Mutating a nanobody against an ABM domain-containing protein

The target is an ABM domain-containing protein from unclassified Acidobacteriota.

Target sequence, possibly one domain of the protein: MIVVMNRITVTEGREQEFEETFKNRDRAVDEAPGFIEMKVLRPLEGRTYVVMTRWQTRAAFQEWTESQAFISAHRKQPQGLAEMRPTLEIYEVFTQ

Starting nanobody, numbered sequentially rather than by an antibody scheme: QVQLVETGGGLVQPGGSLRLSCTASGFIDDNTFMTWYRQAPGKQRELVAVIFGDGSSTNYTDSVRGRFTISRDNTKNMVYLQMNSLKPEDTAVYYCNVLFFDSWGQGTQVTVSS

A model of the two together, with the target as the first chain:
């Protein structure tokens, strides 16, 4: 079981637009084989959001990134929403 | 901050090939989604291709699948787009980027015309 965290520092003043993008998403990832859950975390301080997904296996996450549903979900990249290079972190869940 | 420089565009006849290059001034690692976008005159920028990891994971929009190949060399901070069987509808300014990043290069013009 793995967790993928995409840390996105949102450009100052664009926080509401960023949040609306995720509120209005079409949830294509929910249908991906091996997908477990997605959480989008608003920071309590600063502007760094976390898009967290959980997957049964690393292979399931890779298959999602290679799917047409992934391309469709990212087709409309809004300009100016991430002021720094987003960082992707991948973790294995080691507790039961 | 990452800065991106695209090169390799030009004028080519339909059916021709071009290879685009992207130099990133910042570090690119295996956990970075690198992308190519394109923007035709009067249209919004659209995603063309994505590469993740060491280059083993790629994805393409349907209109270029089978014709374009994205690749990367992280030791040189380079991303490439090999474009084969070019069509007039591929005419656009091509940009590379990191997914969601708020900084774009000047792009490189690709023109497919007789």
């Amino acid at each position: 079981m793995i967790v993928v965290m995409n840390r996105i520092t949102v450009t100052e003043g664009r926080e509401q637009e960023f949040e609306e993008t995720f509120k209005n998403r079409d949830r294509a990832v929910d249908e991906a084989p091996g997908f477990i859950e997605m959480k989008v975390l608003r920071p309590l301080e600063g502007r760094t959001y976390v898009v967290m997904t959980r997957w049964q296996t690393r292979a399931a996450f890779q298959e999602w990134t290679e799917s047409q549903a992934f391309i469709s979900a990212h087709r409309k990249q809004p300009q100016g929403l991430a002021e720094m290079r987003p960082t992707l972190e991948i973790y294995e869940v080691f507790t039961q | 901050q990452v800065q991106l420089v695209e090169t390799g565009g030009g004028l080519v006849q339909p059916g021709g090939s071009l290879r685009l290059s992207c130099t990133a001034s910042g570090f690119i690692d295996d956990n970075t989604f690198m992308t190519w976008y394109r923007q035709a005159p009067g249209k919004q920028r659209e995603l063309v291709a994505v590469i993740f990891g060491d280059g083993s994971s790629t994805n393409y929009t349907d209109s270029v699948r089978g014709r374009f190949t994205i690749s990367r060399d992280n030791t040189k901070n380079m991303v490439y787009l090999q474009m084969n069987s070019l069509k007039p509808e591929d005419t656009a300014v091509y940009y590379c980027n990191v997914l969601f990043f708020d900084s774009w290069g000047q792009g490189t013009q690709v023109t497919v015309s007789s």

Every structure and binding outcome here is computed, and nothing has been measured.

Step 1. Mutating the binder's leucine 99 to valine, in CDR3, is predicted to diminish binding. Leucine rests against His74 in a target helix, whereas the shorter valine only grazes His74 and Pro86. The binder's Phe100 also loses His74, and its Phe101 loses the target's Arg85. Valine probably lacks the reach to seat this loop, and the starting design remains the incumbent.

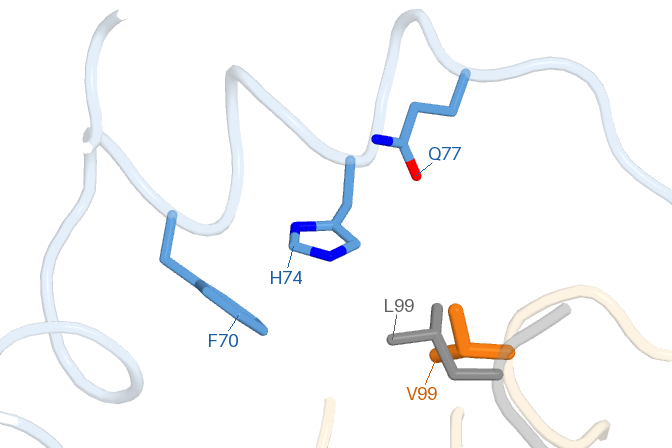
Leucine 99 to valine near target Phe70, His74 and Gln77, with the old side chain gray, the new one orange and target residues blue. Only one of the repeated predictions is pictured each time, with dashes for its possible hydrogen bonds; some don't hold up in repeat predictions, and the text doesn't count them.

Step 2. Changing phenylalanine 27 to isoleucine, in CDR1, leaves predicted affinity about the same. Both side chains merely brush the target's Arg85, so there seems little to lose here. The binder's Trp104 gains contact with the target's Gln79, but the mutation is not kept.

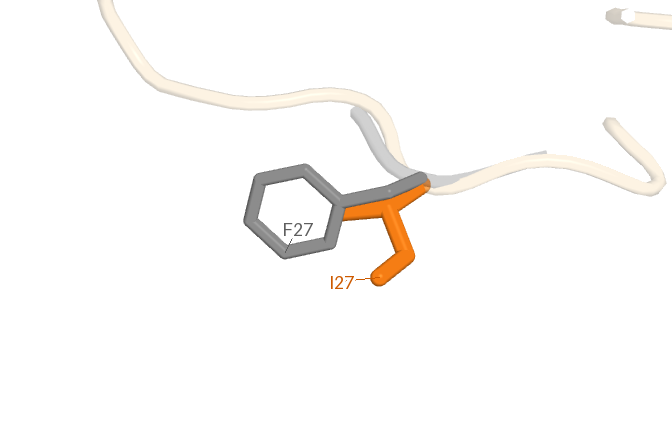
Phenylalanine 27 to isoleucine, with no target residue close enough to be drawn.

Step 3. Asparagine 31 to isoleucine, also in CDR1, is predicted to be tolerated, with no clear gain. The polar asparagine hardly reaches Leu88 and Ile90, hydrophobic residues on a target strand. Isoleucine suits them chemically and settles against Leu88, but the incumbent stays.

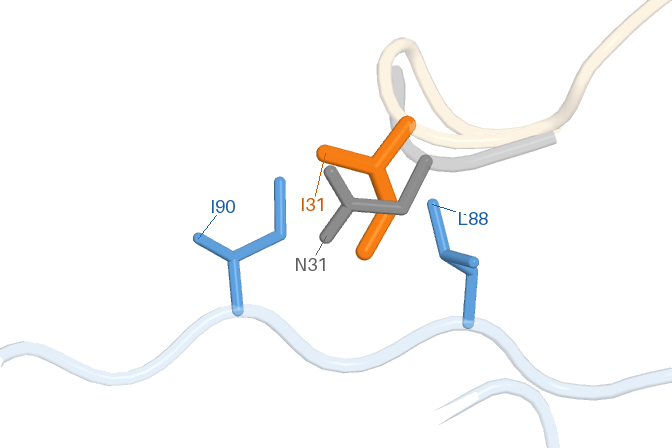
Asparagine 31 to isoleucine beside target Leu88 and Ile90.

Step 4. With asparagine 31 to phenylalanine, predicted affinity is again essentially unchanged. The ring leans on the target's Ile90 rather than Leu88, while the binder's Ser57 loses its hydrogen bond to the target's Thr65. This mutation is also set aside.

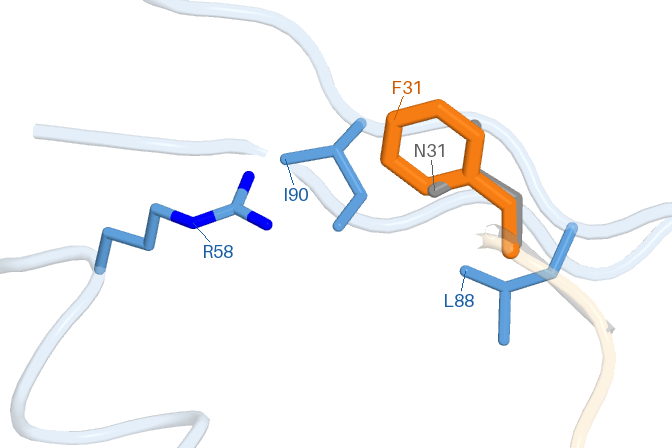
Asparagine 31 to phenylalanine near target Arg58, Leu88 and Ile90.

Step 5. Asparagine 59 to leucine, in CDR2, is expected to reduce affinity. Asparagine hydrogen-bonds to the backbone of the target's Thr65, Glu66 and Ser67, and lies against Glu66 and Ile71. Leucine is similar in size, but its side chain cannot form those bonds. The mutant cannot be placed reliably on the target and is dropped.

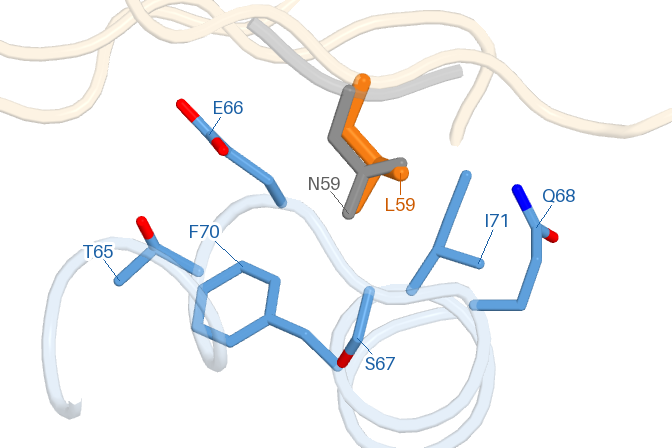
Asparagine 59 to leucine near target Thr65, Glu66, Ser67 and Ile71.

Step 6. The design carrying asparagine 59 to phenylalanine is expected to be a much weaker binder. Its position on the target is again uncertain, so no new contacts can be read. The ring presumably forfeits the same hydrogen bonds and adds awkward bulk. Asn59 stays.

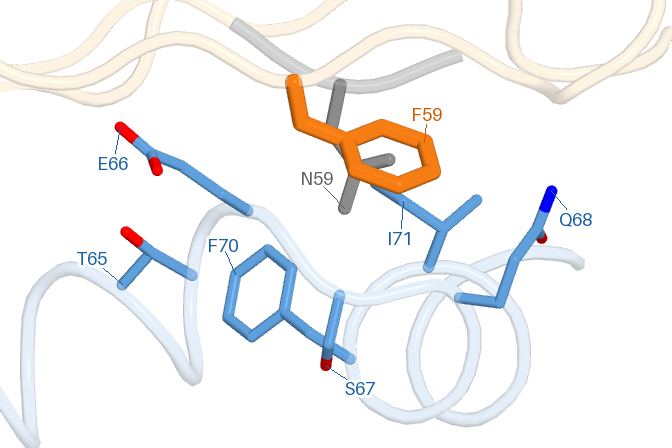
Asparagine 59 to phenylalanine near target Thr65, Glu66, Ser67 and Ile71.

Step 7. Asparagine 31 to leucine is predicted to boost binding. Leucine lies against both Leu88 and Ile90 of the target, whereas isoleucine and phenylalanine each engage only one. Spanning the hydrophobic patch plausibly explains the gain, which comes despite the loss of the bond from binder Ser57 to target Thr65. The Leu31 design becomes the incumbent.

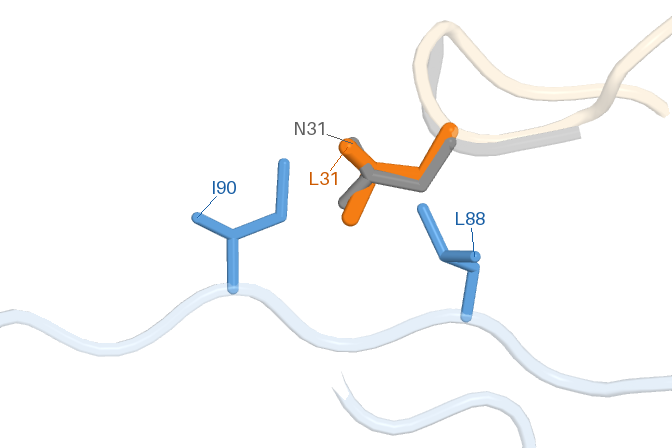
Asparagine 31 to leucine beside target Leu88 and Ile90.

Step 8. Phenylalanine 33 to tryptophan, in CDR1, is predicted to be tolerated without benefit. Phenylalanine sits among the target's Phe61, Thr65, Phe70 and Leu88. The larger ring keeps only Thr65, and the binder's Leu31 slips off the target's Ile90. These losses do not explain the neutral outcome, and the incumbent is unchanged.

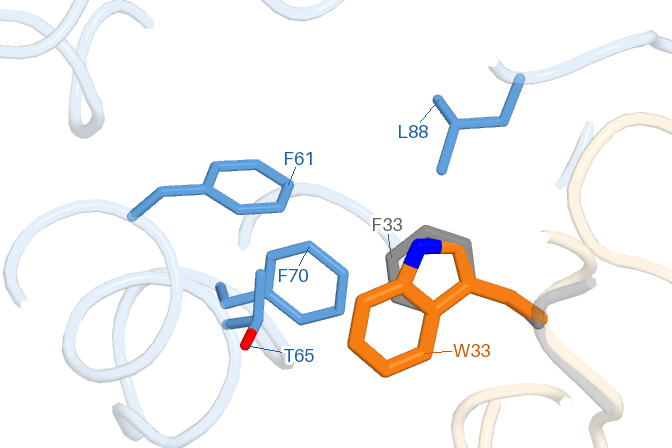
Phenylalanine 33 to tryptophan among target Phe61, Thr65, Phe70 and Leu88.

Step 9. For phenylalanine 33 to asparagine, predicted affinity is lower. The small polar side chain makes no lasting contact with the largely hydrophobic surface that the ring covers. The binder's Phe52 gains the target's Thr65 and Phe70 but gives up Leu88, apparently an inadequate substitute. Phe33 is retained.

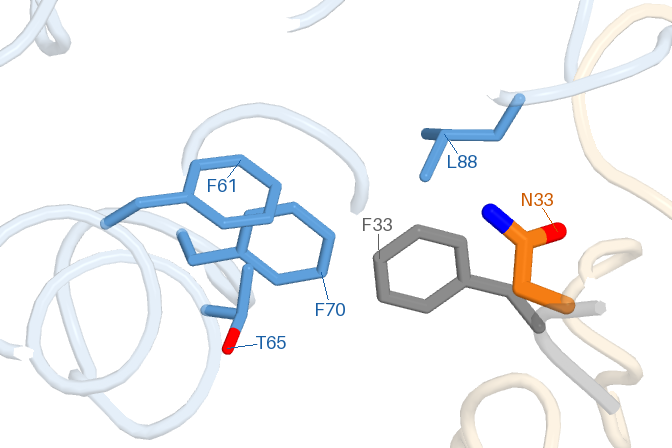
Phenylalanine 33 to asparagine among target Phe61, Thr65, Phe70 and Leu88.

Step 10. Leucine 99 to lysine is predicted to be damaging. In the incumbent, leucine touches the target's Phe70 as well as His74. Lysine keeps His74 and hydrogen-bonds to it, but leaves Phe70. The binder's framework residue Tyr37 also loses its bonds to the target's Gln77 and His74 backbone. The new bond seems poor compensation, and lysine is discarded.

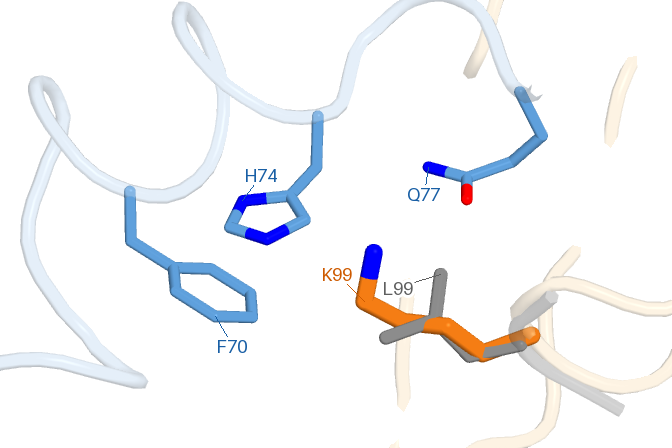
Leucine 99 to lysine near target Phe70, His74 and Gln77.

Step 11. Leucine 99 to tyrosine is expected to give a weaker binder. Tyrosine likewise bonds to the target's His74 and gives up Phe70. The binder's Tyr37 and Phe100 lose their hold on His74, and its Glu46 loses a salt bridge to the target's Arg75. Valine, lysine and tyrosine all disturb neighbouring contacts, suggesting that leucine has the shape this site needs, and it stays.

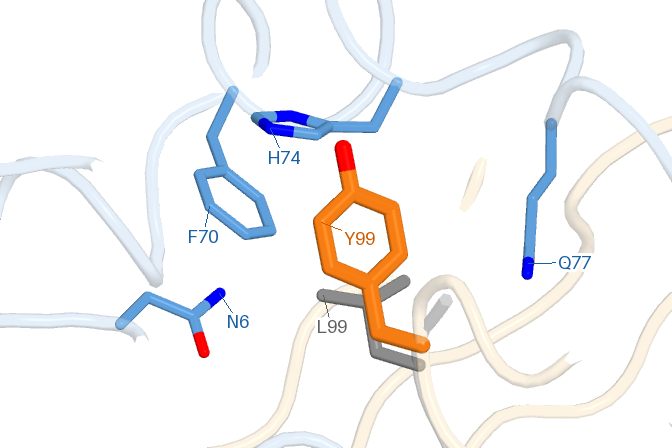
Leucine 99 to tyrosine near target Asn6, Phe70, His74 and Gln77.

Step 12. Threonine 32 to aspartate, in CDR1, makes little difference to predicted affinity. A hydrogen bond to the target's Arg85 becomes a salt bridge, but contacts elsewhere are lost, including the bond from binder Tyr37 to the target's His74 backbone. Charge pairs also pay a price for shedding water, which may limit the gain. The incumbent keeps threonine.

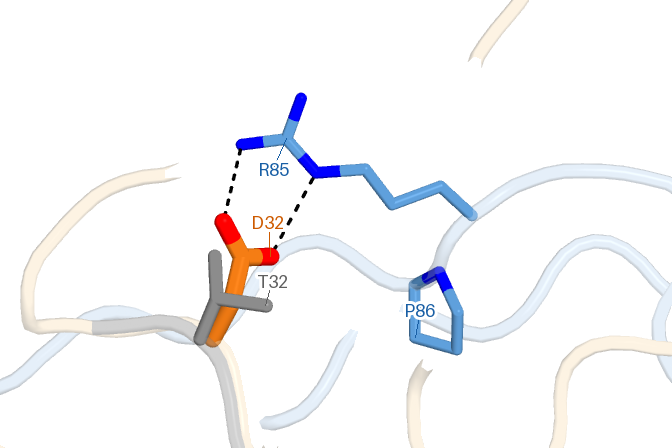
Threonine 32 to aspartate beside target Arg85 and Pro86.

Step 13. Valine 98 to threonine, in CDR3, is expected to enhance affinity. Threonine has nearly the shape of valine, so it still lies against Arg85 in a target loop, and its hydroxyl adds a hydrogen bond to that residue. The binder's Val2 backbone and Leu4 now engage Arg85 too. This closer fit probably outweighs losses elsewhere, including the contact between binder Phe33 and target Leu88. Thr98 joins Leu31 in the new incumbent.

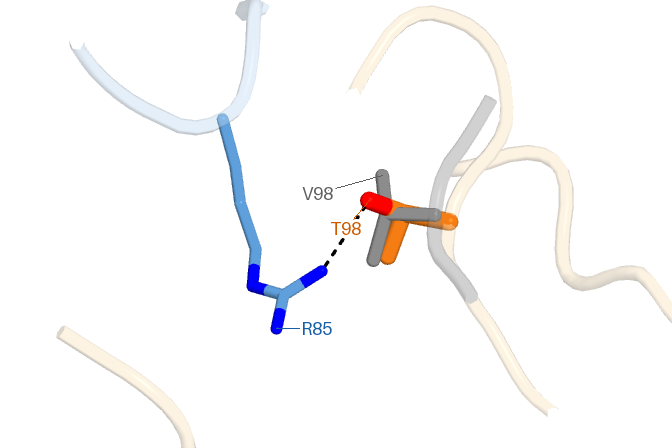
Valine 98 to threonine beside target Arg85.

Step 14. Phenylalanine 33 to tyrosine is predicted to diminish binding. Both rings touch the target's Thr65 and Phe70, so the contacts do not account for the drop. Since the bulkier tryptophan is tolerated on the previous incumbent, an unpartnered hydroxyl is a likelier cause than size alone. The mutation is not carried forward.

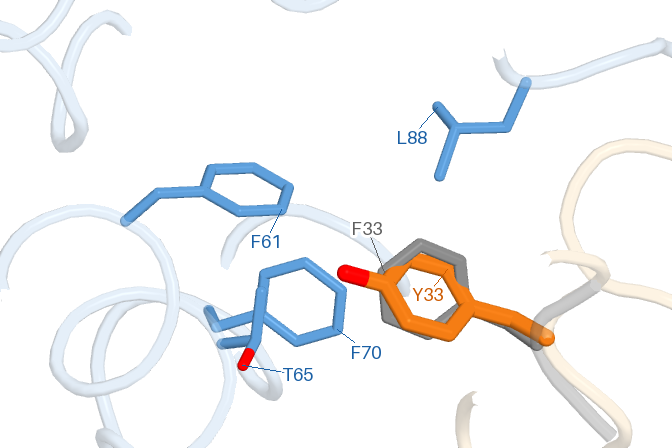
Phenylalanine 33 to tyrosine among target Phe61, Thr65, Phe70 and Leu88.

Step 15. With phenylalanine 52 to alanine, in CDR2, predicted affinity is far lower. The ring bridges the target's helical Phe61 and strand residue Leu88, and alanine keeps steady contact with neither. The binder's Phe33 also loses the target's Phe70, and its Val2 and Leu4 leave Arg85. Phe52 appears to anchor the wider interface, and it is kept.

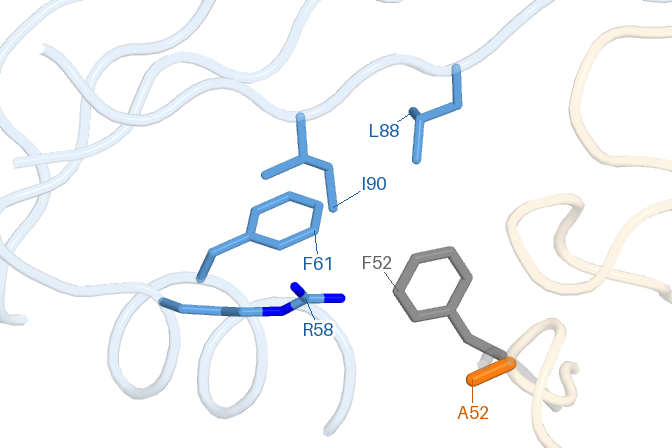
Phenylalanine 52 to alanine near target Arg58, Phe61, Leu88 and Ile90.

Step 16. Phenylalanine 100 to tryptophan, in CDR3, is predicted to be advantageous. Phenylalanine touches the target's Asn6, His74 and Pro86. Tryptophan keeps Asn6 and His74, exchanges Pro86 for Leu88, and hydrogen-bonds to His74, while the binder's Phe33 regains Leu88. The indole probably helps by combining a broad hydrophobic face with a hydrogen-bond donor, and this design becomes the incumbent.

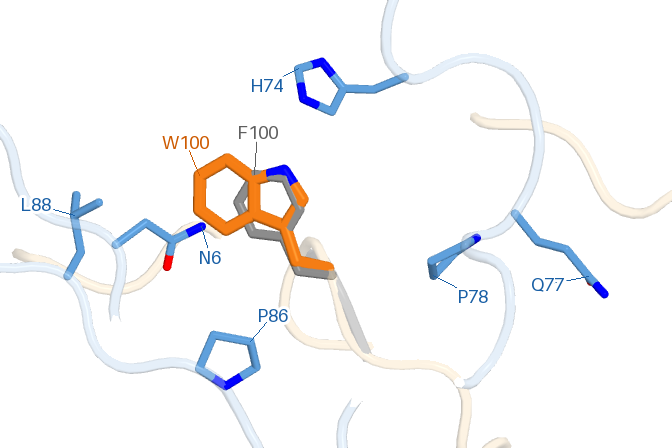
Phenylalanine 100 to tryptophan near target Asn6, His74, Pro86 and Leu88.

The best design overall carries asparagine 31 to leucine, valine 98 to threonine and phenylalanine 100 to tryptophan. It is expected to be a much stronger binder than the starting nanobody, and its interface is modelled with confidence.

Final sequence: QVQLVETGGGLVQPGGSLRLSCTASGFIDDLTFMTWYRQAPGKQRELVAVIFGDGSSTNYTDSVRGRFTISRDNTKNMVYLQMNSLKPEDTAVYYCNTLWFDSWGQGTQVTVSS

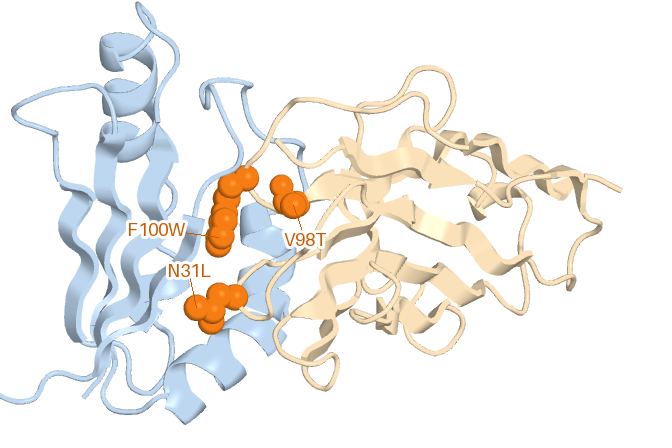
The whole final complex, with the target pale blue, the binder pale orange and the side chains that differ from the start as orange spheres.

The predictions favor hydrophobic cover for the target's Phe61, Phe70, Leu88 and Ile90, supplied by binder Phe52, Leu31 and a nonpolar ring such as phenylalanine at 33. Around the target's His74 they favor leucine at binder position 99 and tryptophan at 100. Polar groups are favored where they meet a partner while preserving the fit: binder Asn59 against the target backbone from Thr65 to Ser67, and binder Thr98 against the target's Arg85.

On the binder, the predictions argue against leucine or phenylalanine at 59, alanine at 52, asparagine or tyrosine at 33, and valine, lysine or tyrosine at 99. Isoleucine at 27 and aspartate at 32 bring no clear gain. For this target, a new hydrogen bond or salt bridge is not enough by itself, and the favored side chains add contact while leaving most of the surrounding interface in place.